# Mutants of a minibinder against an actinomycete anti-sigma factor

The starting design was a 63-residue minibinder that laid two helices against an anti-sigma factor from Actinomycetes.

Target sequence: MVSESDSSFGDLVELQVPASSAYLTVLRTTAARLAARIGFTLDEIEDLRIAVDEAGAMLLPLATTGATMHCSFQLHPDILDVVVSVPAAKTDLPSRDSFAWTVLSALAGEVHSRVEDGRVSIMLRKKRG

Starting design: MSPEELYREREKAFAILQEFAKKYNVSPKDQKFLLKLQAIGLREYGITAEEYKKQLEEWKASQ

The target offered an acidic stretch, with Glu46, Asp47, Asp53 and Glu54, beside a largely nonpolar surface formed by Ile50, Phe99, Thr102, Val103 and Leu107. The binder's second helix met the acids with Lys32, Lys36 and Arg43, and set Leu35, Gln38 and Ala39 around the target's Phe99. Its first helix reached the same phenylalanine with Arg10, Glu11 and Phe14.

All structures and changes in binding here were computed, not measured. Each mutant was made from, and compared with, the best design so far, called the baseline.

1. Binder alanine 39 to leucine was predicted to hurt binding. The alanine, on the second helix, had rested against the target's Phe99, and with leucine the complex could not be placed reliably. There may have been too little room for the larger side chain, and alanine stayed.

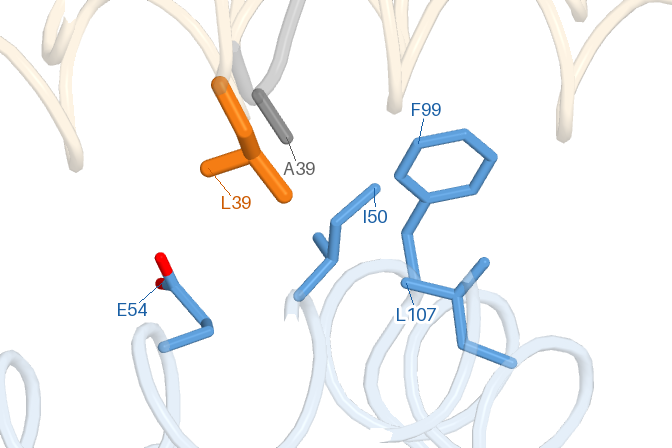
Alanine 39 to leucine, with the old side chain gray, the new one orange, and target residues Ile50, Glu54, Phe99 and Leu107 blue. Only one of the repeated predictions is pictured each time, with dashes for its possible hydrogen bonds; the text counts only contacts that most of the models share.

2. The glutamine 38 to phenylalanine mutant had a looser predicted grip than the baseline. Glutamine had leaned on the target's Phe99, but the new ring found no lasting partner and the binder shifted. Binder Leu17 and Gln18 now met Phe99 while Leu35 left it, Phe14 traded target Ser98 for Glu54, and Ile40 lost target Ile50. The ring was probably too bulky for the original arrangement.

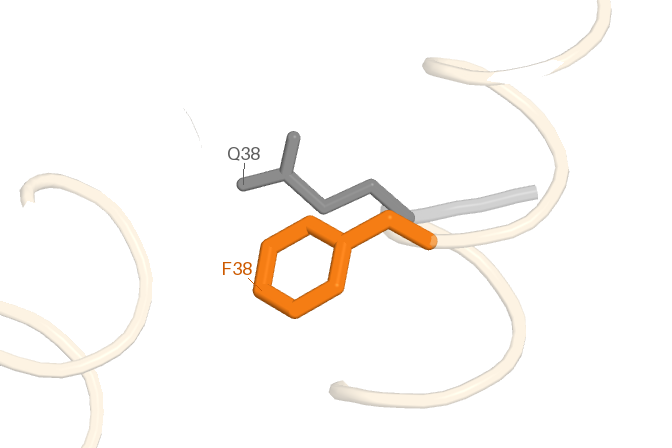
Glutamine 38 to phenylalanine, with the old binder laid onto the new pose.

3. With lysine 36 changed to valine, the binder was predicted to bind far worse. The lysine had formed salt bridges with target Glu46 and Asp47 while lying against Ile50 and Leu107. The mutant gave no trustworthy pose, but a short, neutral side chain presumably could not do both jobs.

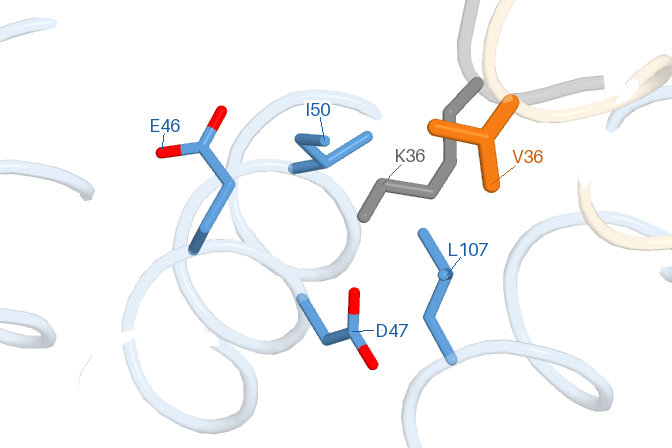
Lysine 36 to valine, with target Glu46, Asp47, Ile50 and Leu107.

4. After leucine 35 to tyrosine, binding was expected to be poorer. Leucine had fitted against target Phe99, Thr102 and Val103, whereas the mutant's placement was uncertain. A rigid ring with a polar tip may have suited this mostly nonpolar patch badly.

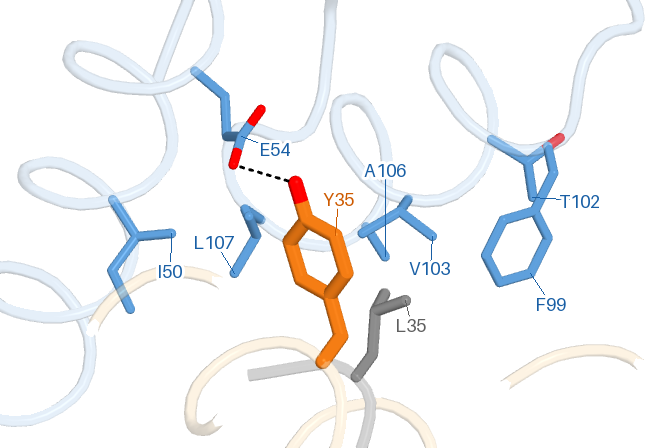
Leucine 35 to tyrosine, with target residues including Phe99, Thr102 and Val103.

5. Phenylalanine 14 to isoleucine seemed to diminish the modelled affinity sharply. From the first helix, the ring had covered target Ser98, Phe99 and Thr102. No dependable pose emerged for the mutant, so I could only infer that isoleucine, which branches right beside the backbone, had an awkward shape for this spot.

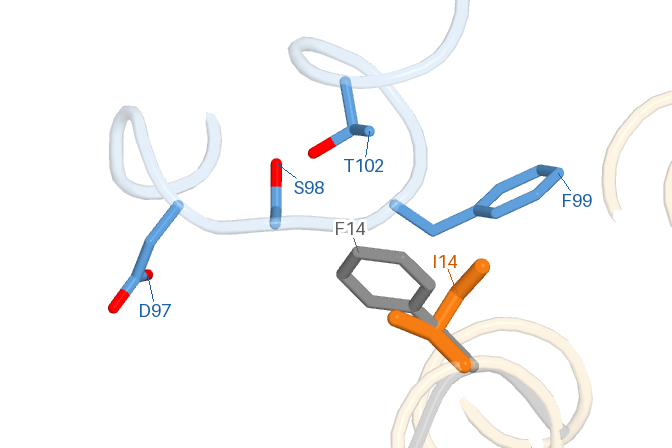
Phenylalanine 14 to isoleucine, with the mutant laid onto the earlier pose beside target Asp97, Ser98, Phe99 and Thr102.

6. Next came arginine 43 to glutamine, which hurt predicted binding. Arginine had reached from the second helix to form salt bridges with target Asp53 and Glu54, but glutamine only grazed Asp53. The loss of charge and length was the likely cause.

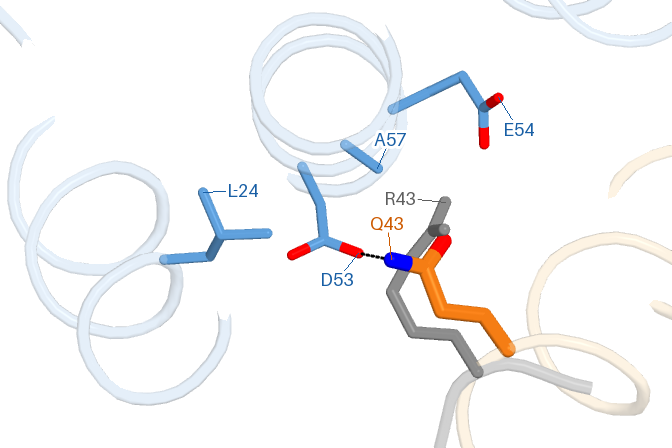
Arginine 43 to glutamine, with target Leu24, Asp53, Glu54 and Ala57.

7. The tyrosine 7 to histidine mutant had about the same computed grip as the baseline. This first-helix tyrosine had merely brushed target Pro94, and histidine made no persistent contact. Little seemed to depend on this edge of the interface, and the starting design remained the baseline.

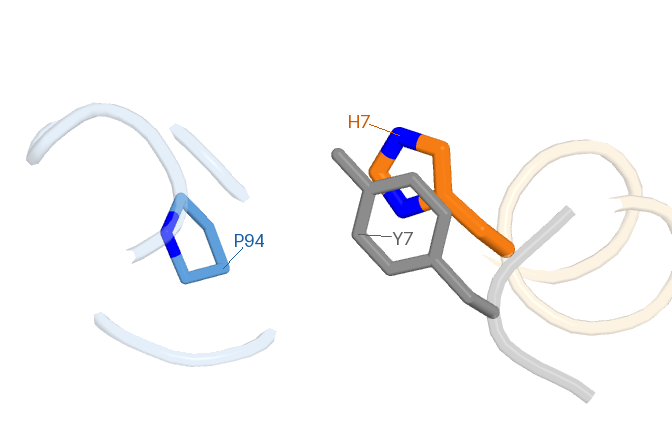
Tyrosine 7 to histidine, with target Pro94.

8. With glutamine 38 changed to alanine, the binder was predicted to bind far better. Alanine still touched target Phe99, and its binder neighbour Ala39 gained a contact with target Val103. A methyl group probably let the helix settle more snugly, without holding a polar amide against the ring; alanine also favors helical structure. This mutant became the baseline.

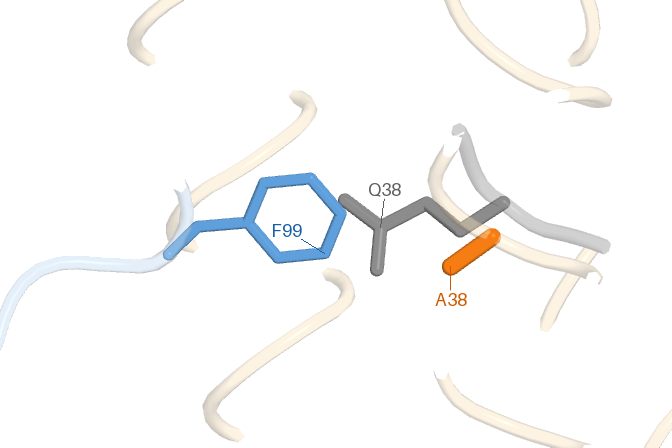
Glutamine 38 to alanine, with target Phe99.

9. After phenylalanine 14 to leucine, binding was expected to be better. Leucine stayed against target Phe99 and Thr102 but gave up Ser98, and binder Ala39 lost its contact with target Val103. Those losses did not explain the gain, though leucine may simply have fitted more comfortably beside Phe99. The mutation joined Ala38 in the baseline.

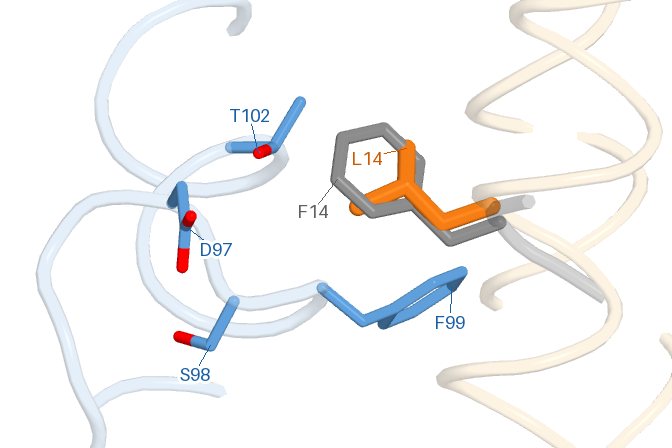
Phenylalanine 14 to leucine, with target Asp97, Ser98, Phe99 and Thr102.

10. Leucine 35 to tyrosine, made this time on the updated baseline, appeared to diminish computed affinity greatly. Tyrosine kept target Thr102 and Val103 but lost Phe99. Packing also disappeared between binder Glu11 and target Phe99, and between binder Lys36 and target Glu46, suggesting that the ring disturbed the seating of both helices.

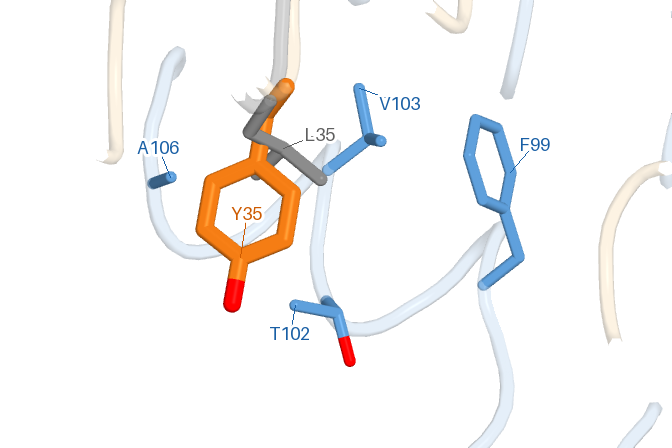
Leucine 35 to tyrosine, with target Phe99, Thr102, Val103 and Ala106.

11. Glutamate 11 to threonine made little difference to predicted binding. Glutamate had lain against target Ser98 and Phe99 and hydrogen-bonded to the Phe99 backbone. Threonine held none of these contacts, and binder Lys36 stopped packing against target Glu46. Apparently these interactions were worth little on balance, and the baseline stood.

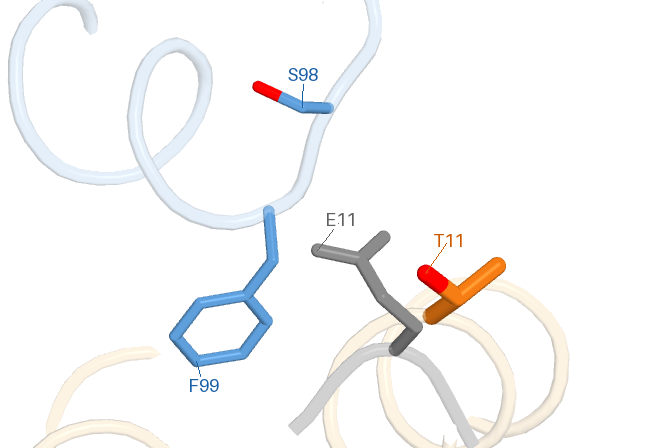
Glutamate 11 to threonine, with target Ser98 and Phe99.

12. The glutamate 9 to aspartate mutant had a looser modelled grip. Neither residue engaged the target consistently, so the contacts offered no explanation. Aspartate is a poorer helix former and may have unsettled the first helix.

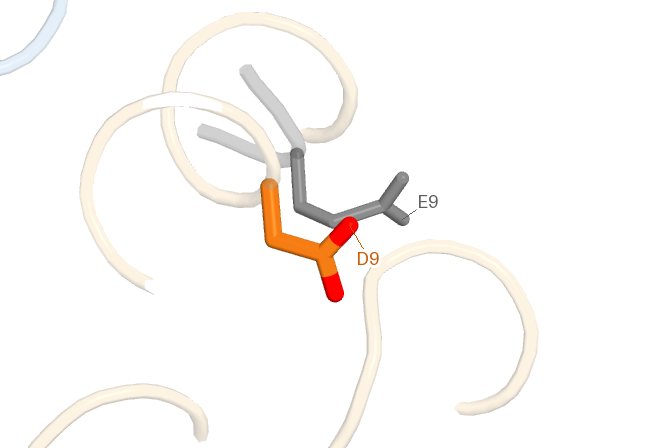
Glutamate 9 to aspartate, with no target residue near enough to be drawn.

13. With leucine 35 changed to methionine, the binder was predicted to bind worse. Methionine reached target Phe99, Thr102 and Val103 just as leucine had, although binder Lys36 lost its packing against target Glu46. As with tyrosine, shape seemed to matter: the more flexible chain perhaps filled the patch less well than compact leucine.

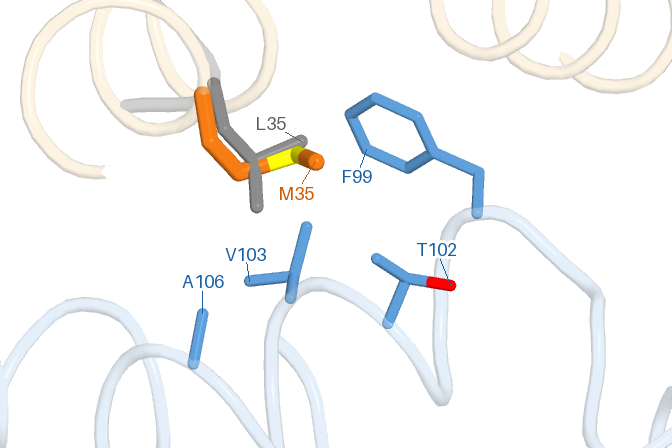
Leucine 35 to methionine, with target Phe99, Thr102, Val103 and Ala106.

14. After leucine 14 to tryptophan, binding was expected to be poorer. Tryptophan retained target Phe99 and Thr102 and added a hydrogen bond to the backbone of Asp97. Binder Ala39 regained target Val103, while Glu11 lost its packing against target Phe99. The indole's bulk may have cost more than the new contacts returned, and leucine stayed.

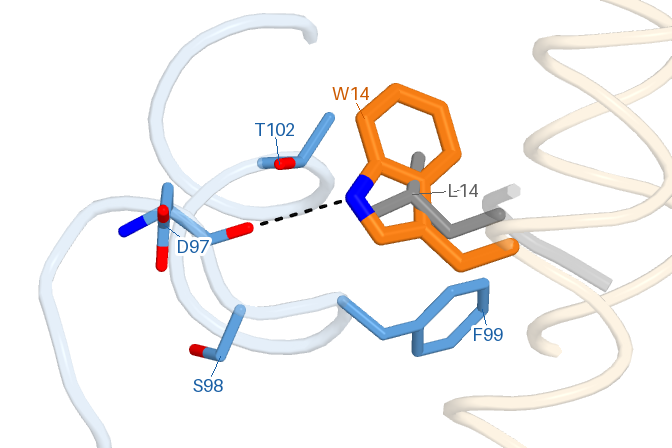
Leucine 14 to tryptophan, with target Asp97, Ser98, Phe99 and Thr102.

15. Alanine 38 to valine seemed to diminish predicted affinity severely. Valine still met target Phe99, but binder Leu35 no longer did. Taken with glutamine and phenylalanine, this suggested that side chains larger than alanine spoiled the fit around the ring, and valine's reluctance to sit in a helix may have added to the cost.

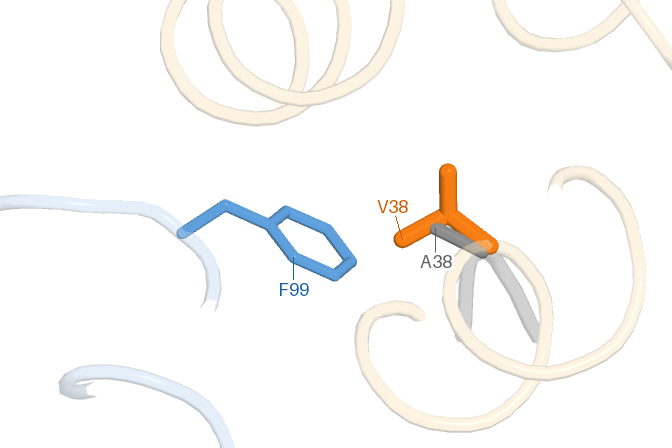
Alanine 38 to valine, with target Phe99.

16. Then came arginine 8 to lysine, which left computed binding about the same. Neither side chain had a regular partner on the target, and the swap preserved the charge on the first helix. Binder Glu11 lost its packing against target Phe99, with no evident penalty. The mutation was not carried forward.

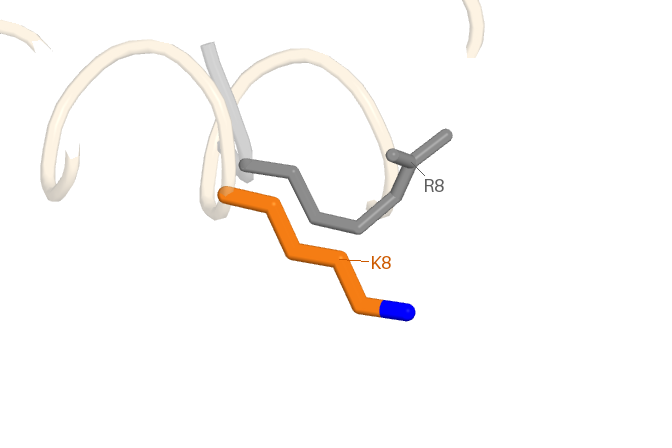
Arginine 8 to lysine, with no target residue near enough to be drawn.

17. The lysine 36 to isoleucine mutant had a looser predicted grip. Isoleucine held on to target Leu107 but lost Ile50 and the salt bridges to Glu46 and Asp47. As with valine, a short hydrocarbon apparently could not replace a long side chain with a positive tip.

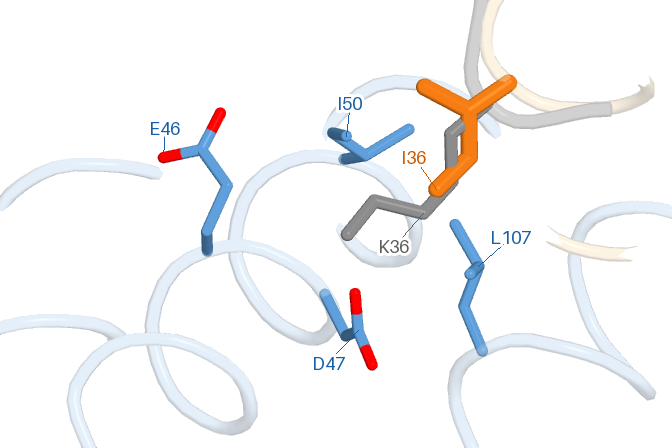
Lysine 36 to isoleucine, with target Glu46, Asp47, Ile50 and Leu107.

18. With arginine 10 changed to glutamate, the binder was predicted to bind about equally well. The salt bridge to target Glu54 gave way to a close pair of like charges, and binder Glu11 lost its packing against target Phe99, though residue 10 still touched that ring. The contacts did not explain this tolerance; perhaps water screened the charges. The baseline kept its arginine.

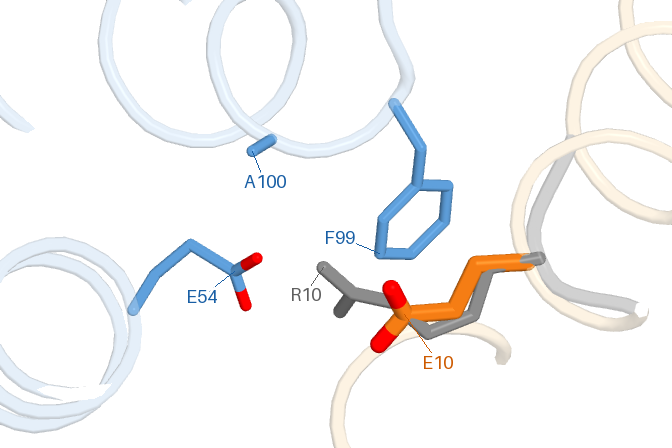
Arginine 10 to glutamate, with target Glu54, Phe99 and Ala100.

The best design overall was mutant 9, carrying glutamine 38 to alanine and phenylalanine 14 to leucine. It was predicted to bind far better than the start, and its interface was modelled with confidence.

Final design: MSPEELYREREKALAILQEFAKKYNVSPKDQKFLLKLAAIGLREYGITAEEYKKQLEEWKASQ

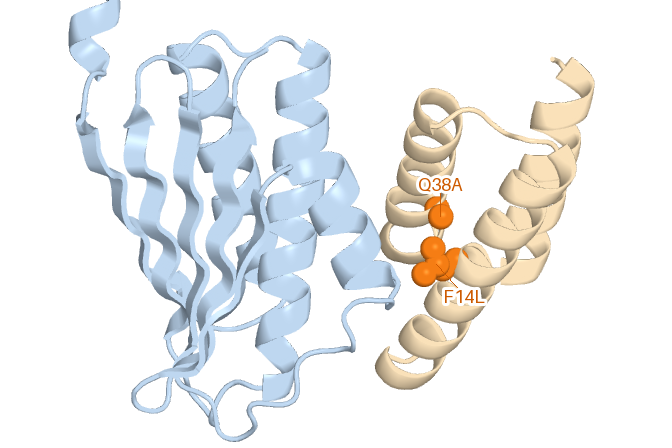
The whole final complex, with the target pale blue, the binder pale orange and the side chains that differ from the start as orange spheres.

Against this target, the predictions favored a close nonpolar fit around Phe99, supplied by leucines at binder positions 14 and 35 and alanines at 38 and 39. They disfavored larger residues at 38 or 39, isoleucine or tryptophan at 14, and tyrosine or methionine at 35. Shape appeared to count for more than extra contacts.

They also favored long, positive side chains facing the target's acids, with binder Lys36 at Glu46 and Asp47, and Arg43 at Asp53 and Glu54; shorter, neutral replacements fared worse. Binder Lys32 and Ile40 touched the target too but were never varied. Positions 7, 8, 10 and 11 tolerated the mutations tried, whereas aspartate at 9 was best avoided even though it lay outside the interface.